Antibody recognition of a cupin domain-containing protein

The surface covered by the antibody Fv on this cupin domain-containing protein from Bacillota consisted mostly of loops, with a short helix alongside. It presented prolines, a leucine and phenylalanines among charged side chains and exposed backbone groups.

Target sequence: MENVKYVGKIDELPLIDCSEFIKGAEKRIIFGPGRFWDTHVMRCFKLAPGSVAPENQHPWEHQALCVGGKGKFVIGDTEYDIAGGSYMFVPGNIPHTFWNTSETEQLVIICIVPKEGDVNPLTASPEQKKFSFC

Starting Fv: VH: QVQLQESGPGLVKPSQTLSLTCSFSGFSLDTNDVAVGWIRQPSGKGLEWLAHILGDGEAEYNPSLKSRLTISKDTSKNQVSLKITSVTAADTAVYFCARATTEQVGFDSWGQGTLVTVSS VL: DIQMTQSTSSLSASVGDRVTITCRASQSVSGFFNWYQQKPGKAVKLLIYWAKSLHSGVPSRFSGSGSGTDYTLTISSLQQEDFATYFCQQTFSIPWTFGQGTKLEIK

Co-folded model of the target and the binder:
Amino acid sequence: MENVKYVGKIDELPLIDCSEFIKGAEKRIIFGPGRFWDTHVMRCFKLAPGSVAPENQHPWEHQALCVGGKGKFVIGDTEYDIAGGSYMFVPGNIPHTFWNTSETEQLVIICIVPKEGDVNPLTASPEQKKFSFC
Amino acid sequence: QVQLQESGPGLVKPSQTLSLTCSFSGFSLDTNDVAVGWIRQPSGKGLEWLAHILGDGEAEYNPSLKSRLTISKDTSKNQVSLKITSVTAADTAVYFCARATTEQVGFDSWGQGTLVTVSS
Amino acid sequence: DIQMTQSTSSLSASVGDRVTITCRASQSVSGFFNWYQQKPGKAVKLLIYWAKSLHSGVPSRFSGSGSGTDYTLTISSLQQEDFATYFCQQTFSIPWTFGQGTKLEIK
């Protein structure tokens, strides 16, 4: 019945260019609605050297994992060093930002949000796409 | 094996309501990661998006036509319908239905199209 | 509404040529951008989505590039079956809009 690919490589998934929202950022969706997980979206972000995610704040949480590279992650008023193997939890409604501190390597982050945190692009407004899609 | 097929009246008189049906197979329209939409093409011209509907019945309409359009679905029959009221010669076109997904945010499977002519 | 402009409506080329087709959006569409192929009497085919991603079953001679407002479809070595009309589309903002098309003809 199913010829579903249960195992694959992240770099073979469709590239979503987020550079207008996060300069130097690549996004790939690993799991989400229509891809093995109906309630949440798992995203892979790759940030080029010097890339900074702008400060963001929203009602939903992030559960995140750094799989490679190094950087900093600010949650509320506290700054943390992150590297491969780090995990990060961002509570709802708490300001947060992160950036790549390497001059030579990508920062690679897996991020999980509820499905409303990666808005449905079939119905979302341009403003929602800028805020919640990346 | 995703397939979509349009059916319609062929000929409609001005001021009447145009009704189109899209019958599809190989996927379900019961979640919000999939939509079925309608696109039309007047002879020798470009493509115009009309509307699309998601699995929960939420729909998006082309604002320039919204007052004349109704899109609806019958999940048990794997069908999506489009109605266009008060048609004129400007509504003469080939009408396509197509599937969109959140993965691609684009129409990845199209029907063959059905010609509708508005003529007295 | 976001207008999609394909500056060339018709293009003549020979088998084996490298062909580029351009599309400009009236404002940034942030990679919410697709290319389609249409042949007479046939269903429209998705070629490229997310500006650069090749749809399943599409030959590797097709590629997409661009960002923001300016996008390009390239066919690296034109084949006989590639003579068709090509449409760009944005899906950033409702209404979703298409370019007027570029017809690729045999020289």
């Amino acid at each position: 019945m199913e010829n579903v690919k249960y195992v694959g490589k992240i770099d073979e998934l469709p590239l979503i260019d987020c550079s207008e929202f996060i300069k130097g950022a690549e996004k790939r969706i690993i799991f989400g609605p229509g891809r093995f997980w109906d309630t949440h979206v798992m995203r892979c972000f790759k940030l080029a050297p010097g890339s900074v995610a702008p400060e963001n704040q929203h009602p939903w949480e992030h559960q995140a994992l750094c799989v490679g590279g190094k950087g900093k992650f600010v949650i509320g008023d506290t700054e943390y060093d992150i590297a491969g193997g780090s995990y990060m939890f961002v509570p709802g409604n708490i300001p947060h930002t992160f950036w790549n501190t390497s001059e030579t390597e990508q920062l690679v982050i897996i991020c999980i949000v509820p499905k409303e945190g990666d808005v449905n692009p079939l119905t979302a407004s341009p403003e929602q796409k800028k805020f919640s899609f990346c | 094996q995703v397939q979509l097929q349009e059916s319609g009246p062929g000929l409609v008189k001005p001021s009447q309501t145009l009704s189109l049906t899209c019958s599809f197979s190989g996927f379900s329209l019961d979640t919000n990661d999939v939509a079925v939409g309608w696109i039309r093409q007047p002879s020798g011209k470009g493509l115009e998006w009309l509307a699309h509907i998601l699995g929960d019945g939420e729909a998006e309409y082309n604002p320039s036509l919204k007052s004349r359009l109704t899109i609806s679905k019958d999940t048990s029959k794997n069908q999506v319908s489009l109605k266009i009221t008060s048609v004129t010669a400007a509504d003469t076109a080939v009408y396509f239905c197509a599937r969109a997904t959140t993965e691609q945010v684009g129409f990845d499977s199209w029907g063959q199209g059905t010609l509708v002519t508005v003529s007295s | 509404d976001i207008q999609m402009t394909q500056s060339t409506s018709s293009l003549s080329a020979s088998v084996g040529d490298r062909v580029t087709i351009t599309c400009r959006a009236s404002q940034s569409v942030s990679g919410f951008f697709n290319w389609y192929q249409q042949k007479p009497g046939k269903a429209v085919k998705l070629l490229i989505y997310w500006a650069k991603s090749l749809h399943s079953g599409v030959p590797s001679r097709f590629s997409g590039s661009g960002s923001g407002t300016d996008y390009t479809l390239t066919i690296s070595s034109l084949q006989q079956e590639d003579f068709a009309t090509y449409f760009c589309q944005q899906t950033f903002s409702i209404p979703w809009t298409f370019g007027q098309g570029t017809k690729l003809e045999i020289k």

Antibody residues are marked heavy or light, and all others belong to the target. Numbering is sequential along each chain. All structures and effects came from a predictive model, and none was confirmed by experiment. Each variant was compared with the template, the best design up to that point.

Changing light Thr91 to Glu and light Phe92 to Asp sharply decreased predicted affinity. Both original CDR-L3 residues had hydrogen bonded to Lys129 through their backbones, and the phenyl ring had rested against Pro126, Lys129 and Lys130. The variant could not be placed reliably on the target, so the nearby lysines apparently did not make acids an adequate replacement.

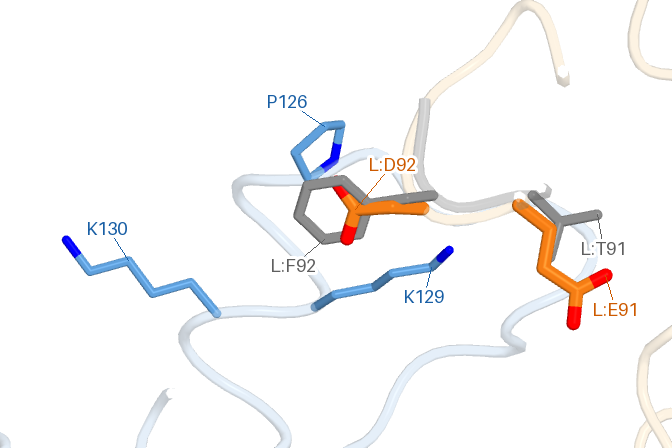
Light Thr91 to Glu and light Phe92 to Asp near Pro126, Lys129 and Lys130, with old side chains gray, new ones orange and target residues blue. Only one of the repeated predictions is pictured each time, with dashes for its possible hydrogen bonds; the description keeps to bonds found in a majority of the models.

Heavy Asp33 to Asn with light Thr91 to Val left predicted affinity essentially unchanged. The asparagine lost a hydrogen bond to the Gly34 backbone and only grazed that loop. The valine kept the bond to Lys129, which needed only its main chain, and light Ser93 gained contact with Pro126.

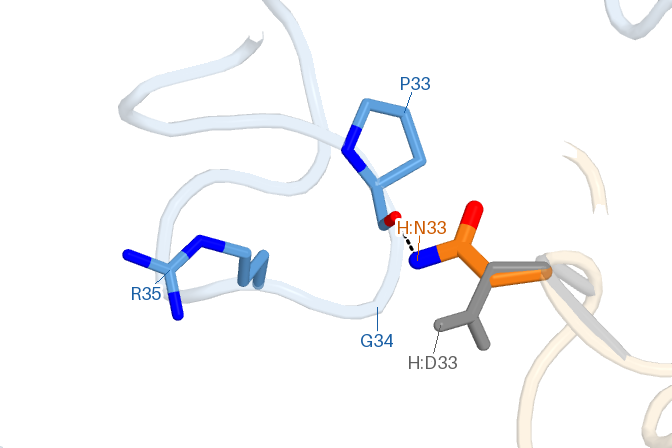
Heavy Asp33 to Asn near Pro33, Gly34 and Arg35, with the old binder overlaid on the new pose.

Pairing heavy Asp33 to Met with light Trp50 to Phe was computed to be neutral. Methionine gave up the contacts with Pro33 and Gly34, while the smaller CDR-L2 ring kept Phe133 and exchanged Ile16 for Asp17. The starting Fv remained the template.

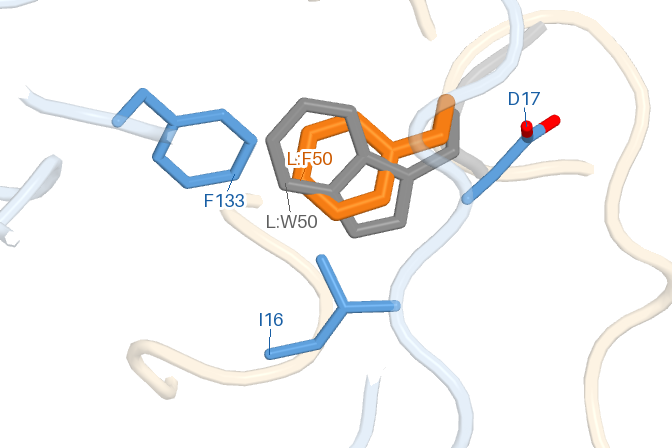
Light Trp50 to Phe near Ile16, Asp17 and Phe133, with the old binder overlaid on the new pose.

With light Phe32 to Leu and light Trp96 to Phe, predicted affinity decreased. The original ring at light 32 had touched both Lys129 and Phe133, whereas leucine reached only Phe133. Light Phe96 still met Leu122. The lost lysine contact offered a plausible explanation, though both side chains had shrunk.

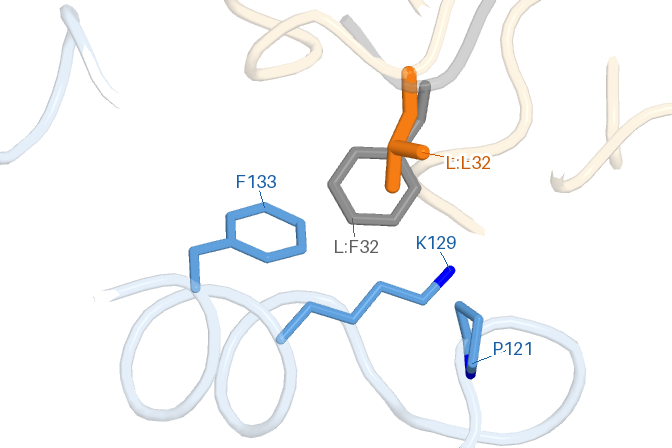
Light Phe32 to Leu near Pro121, Lys129 and Phe133.

Heavy Glu60 to Met with heavy Glu103 to Gln was computed to be favorable, and both entered the template. Methionine preserved the contact with Thr123. In CDR-H3, the glutamate had only brushed Pro14 and Arg35, but glutamine settled against Pro14 and hydrogen bonded to the Ile29 backbone. An amide can donate to a backbone carbonyl as a carboxylate cannot, which may have contributed.

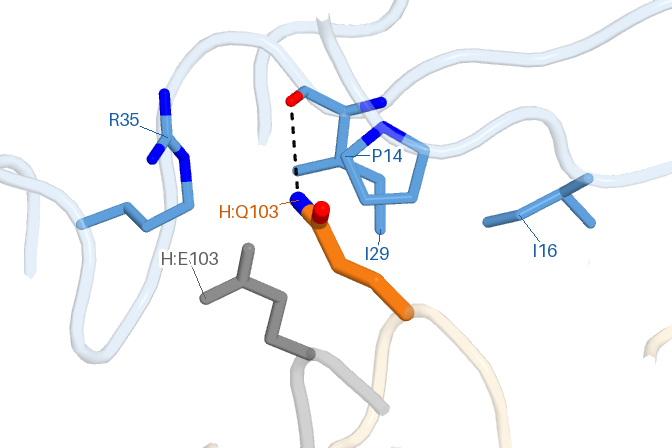
Heavy Glu103 to Gln near Pro14, Ile16, Ile29 and Arg35.

Light Ser30 to His and light Trp50 to Val together decreased predicted affinity. Histidine reached Lys130, but valine lost the packing against Ile16 and Phe133. Since phenylalanine had been tolerated at light 50, this patch seemed to call for an aromatic ring.

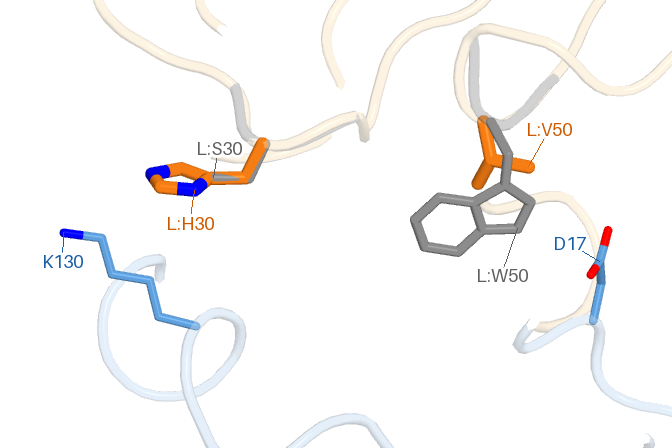
Light Ser30 to His and light Trp50 to Val near Asp17 and Lys130, with the old binder overlaid on the new pose.

After heavy Thr102 to Ser and light Ile94 to Gln, predicted affinity increased, and this variant became the template. Serine lay against Pro121 and Leu122 as threonine had. Glutamine replaced a residue with no stable target contact and hydrogen bonded to the Leu122 backbone, a possible source of the gain, although neither substitution was tested alone.

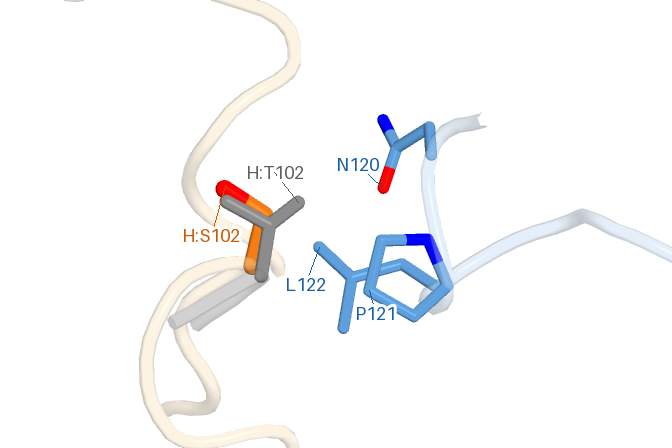
Heavy Thr102 to Ser near Asn120, Pro121 and Leu122.

The variant carrying heavy Asn32 to Asp and heavy Glu58 to Asp was computed to be unfavorable. Heavy Asp32 kept its backbone bond to Asn120 and added a salt bridge with Lys115. However, the shortened heavy 58 drew back from Thr123, and heavy Gln103 lost Pro14 and Ile29, which probably outweighed the new ion pair.

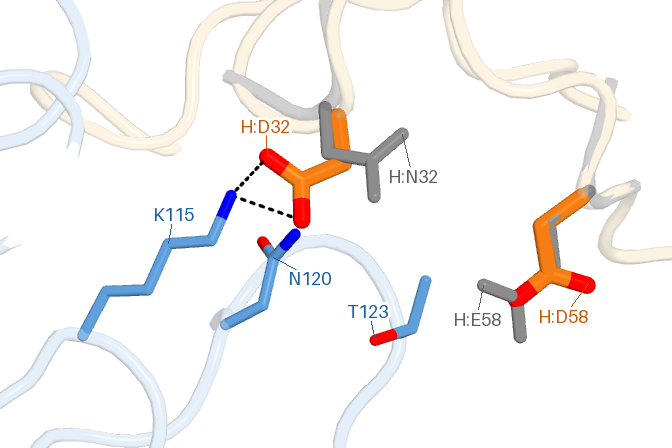
Heavy Asn32 to Asp and heavy Glu58 to Asp near Lys115, Asn120 and Thr123, with the old binder overlaid on the new pose.

Light Phe92 to Trp with light Gln94 to Phe made little difference to predicted affinity and was not retained. Tryptophan reproduced the contacts with the helix. Light Phe94 traded the Leu122 hydrogen bond for packing against Thr123, perhaps an even exchange.

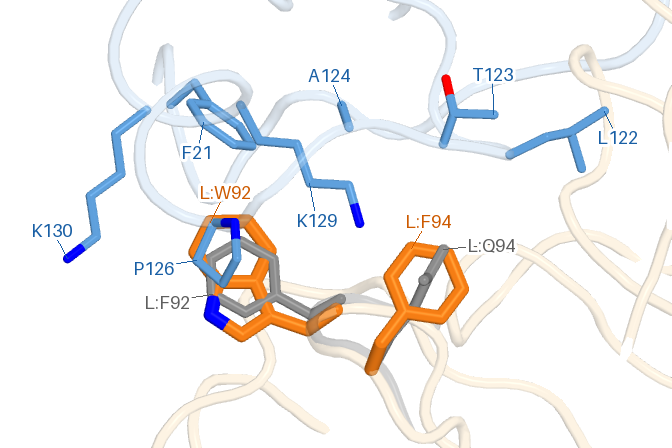
Light Phe92 to Trp and light Gln94 to Phe near Leu122, Thr123, Pro126, Lys129 and Lys130.

Heavy Met60 to Leu with light Ser30 to Tyr was computed to be neutral, leaving the template as it was. Leucine met Thr123 just as methionine had. Tyrosine reached Phe21 and Lys130 but gave up the serine's contact with Glu20.

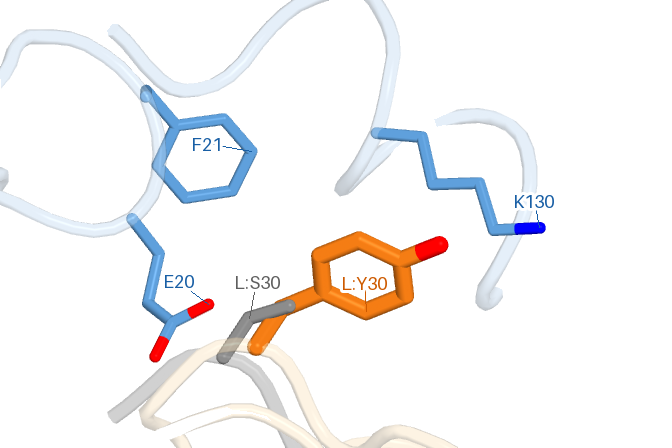
Light Ser30 to Tyr near Glu20, Phe21 and Lys130.

Changing heavy Leu54 to Ile and light Ser30 to Gly decreased predicted affinity. Isoleucine retained Leu122 and Thr123, while glycine made only a glancing contact with Glu20. A more flexible CDR-L1 or a poorer fit of the β-branched isoleucine could also have contributed.

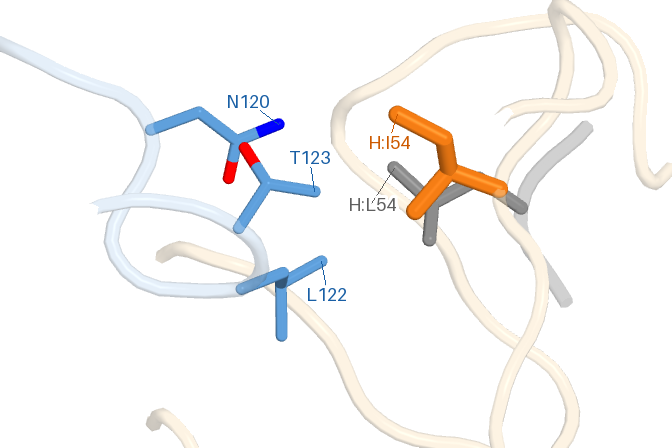
Heavy Leu54 to Ile near Asn120, Leu122 and Thr123.

Heavy Asn32 to Tyr with heavy Arg99 to Ile was computed to be unfavorable. Tyrosine kept the backbone bond to Asn120 and added packing there and at Pro33. Isoleucine touched Met1, where arginine had skimmed Glu2. These contacts did not explain the decline.

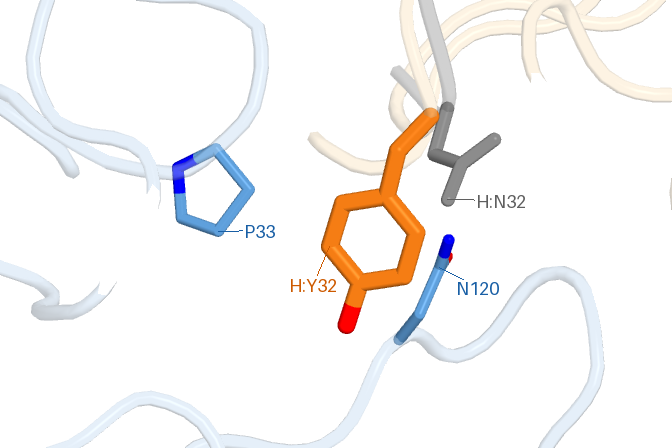
Heavy Asn32 to Tyr near Pro33 and Asn120.

With heavy Gln103 to Met and light Ser93 to Ile, predicted affinity decreased. Methionine lay against Pro14, Ile29 and Arg35, and isoleucine closed on Pro126. Yet the Ile29 hydrogen bond disappeared, as did a salt bridge from light Lys52 to Asp17 and a bond from light Ser53 to the Leu15 backbone. Added nonpolar contact apparently did not repay the polar losses.

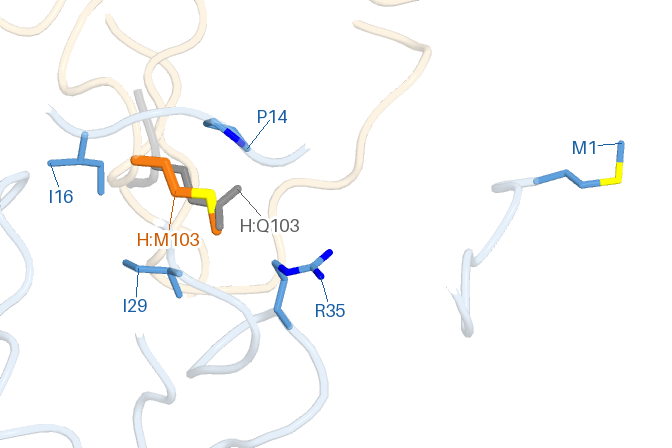
Heavy Gln103 to Met near Pro14, Ile29 and Arg35.

Heavy Ala100 to Val with light Ser30 to Tyr increased predicted affinity, and both joined the template. Valine packed against Leu122, which alanine had scarcely reached, and tyrosine now added Phe21 and Lys130 while keeping Glu20. Heavy Val2 and heavy Gly26 engaged Glu2, although light Tyr49 lost a bond to Leu15. The same tyrosine had appeared in a neutral pair, suggesting that the valine or the combination mattered.

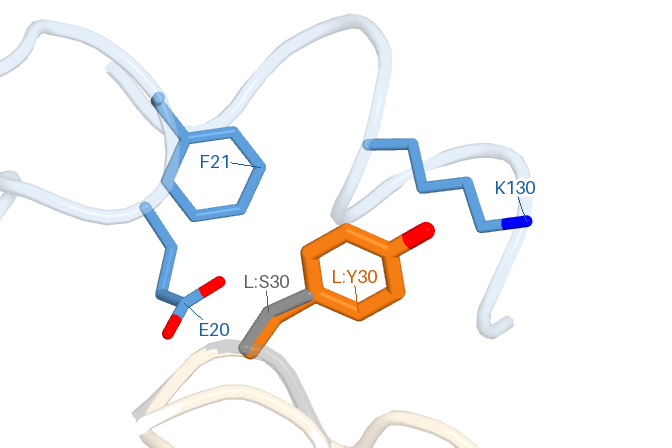
Light Ser30 to Tyr beside Glu20, Phe21 and Lys130.

Heavy Asp33 to Gln with heavy Ser102 to Thr was computed to be strongly unfavorable. Local changes were small: glutamine added Pro33 to the Gly34 contact, and threonine kept Pro121 and Leu122. Farther away, heavy Gln103 lost its Ile29 bond, and heavy Val2 and heavy Gly26 released Glu2, suggesting that the larger side chains had shifted the heavy chain.

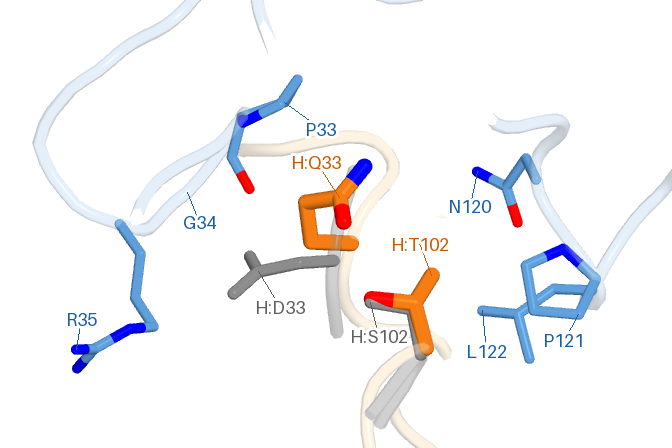
Heavy Asp33 to Gln and heavy Ser102 to Thr near Pro33, Gly34, Pro121 and Leu122.

Combining heavy Asp33 to Glu with heavy Gln103 to Glu greatly decreased predicted affinity. Heavy Glu33 touched Pro33 as well as Gly34. Heavy Glu103 stayed on Pro14 but made no bond to Ile29, consistent with removal of the amide donor. Contacts with Glu2 also vanished, including a salt bridge from heavy Arg99.

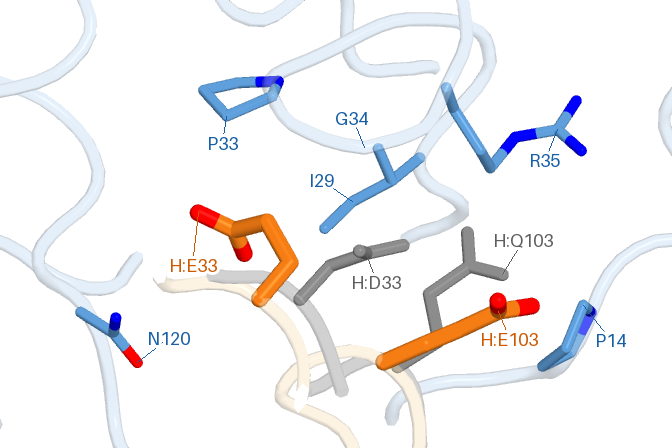
Heavy Asp33 to Glu and heavy Gln103 to Glu near Pro14, Ile29, Pro33 and Gly34.

Heavy Gln103 to Glu with light Phe32 to Tyr produced a large decrease in predicted affinity. Glutamate lost the Ile29 bond and most of the Pro14 contact, while tyrosine kept Lys129 but lost Phe133. The heavy chain also shed contacts with Glu2 and Gly34, and a new bond from light Ser28 to Glu20 evidently did not compensate.

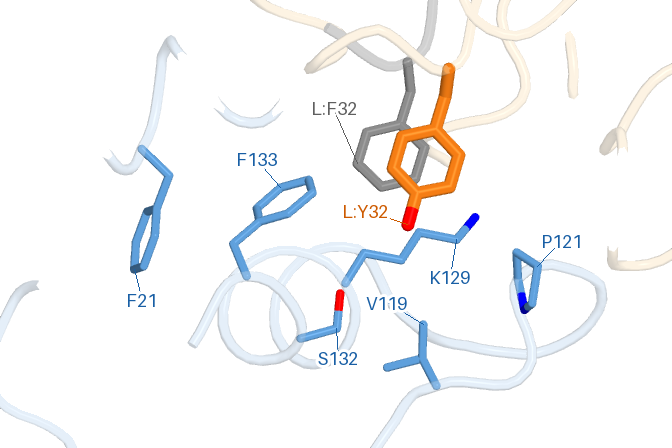
Light Phe32 to Tyr near Phe21, Pro121, Lys129 and Phe133.

The best design overall carried heavy Met60, Val100, Ser102 and Gln103 with light Tyr30 and Gln94. Its interface was modelled with confidence, and its predicted affinity was far above that of the starting Fv.

Final Fv: VH: QVQLQESGPGLVKPSQTLSLTCSFSGFSLDTNDVAVGWIRQPSGKGLEWLAHILGDGEAMYNPSLKSRLTISKDTSKNQVSLKITSVTAADTAVYFCARVTSQQVGFDSWGQGTLVTVSS VL: DIQMTQSTSSLSASVGDRVTITCRASQSVYGFFNWYQQKPGKAVKLLIYWAKSLHSGVPSRFSGSGSGTDYTLTISSLQQEDFATYFCQQTFSQPWTFGQGTKLEIK

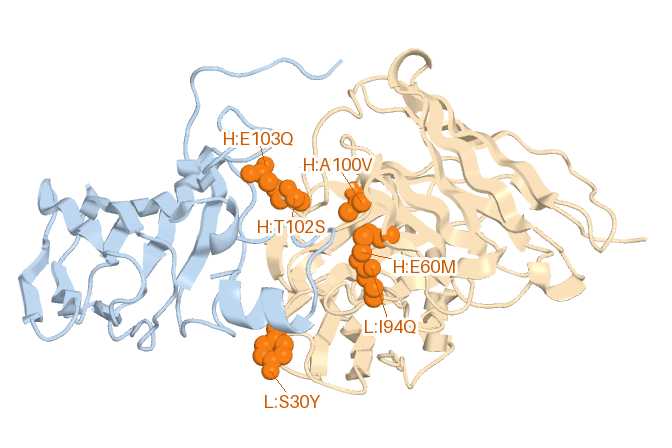
The final complex, with the target pale blue, the antibody pale orange and side chains that differ from the start as orange spheres.

Against this target, the predictions favored aromatic light chain residues over the helix and neighboring loops: Phe or Trp at light 92 against Pro126, Lys129 and Lys130, Phe at light 32 spanning Lys129 and Phe133, a ring at light 50, and, alongside heavy Val100, Tyr at light 30. Around Pro121 to Thr123 they favored nonpolar heavy Leu54, heavy Val100, Met or Leu at heavy 60 and light Trp96, with a small Ser at heavy 102. Glutamines that could bond to the target backbone suited heavy 103 and, less strictly, light 94.

Because substitutions came in pairs, preferences at single positions remained inferences. The predictions argued against acids at light 91 and 92, Glu or Met at heavy 103, Gln or Glu at heavy 33, and aliphatic replacements for the rings at light 32 and 50. They gave little reward for a new salt bridge or extra packing when the hydrogen bond to Ile29 was lost in exchange.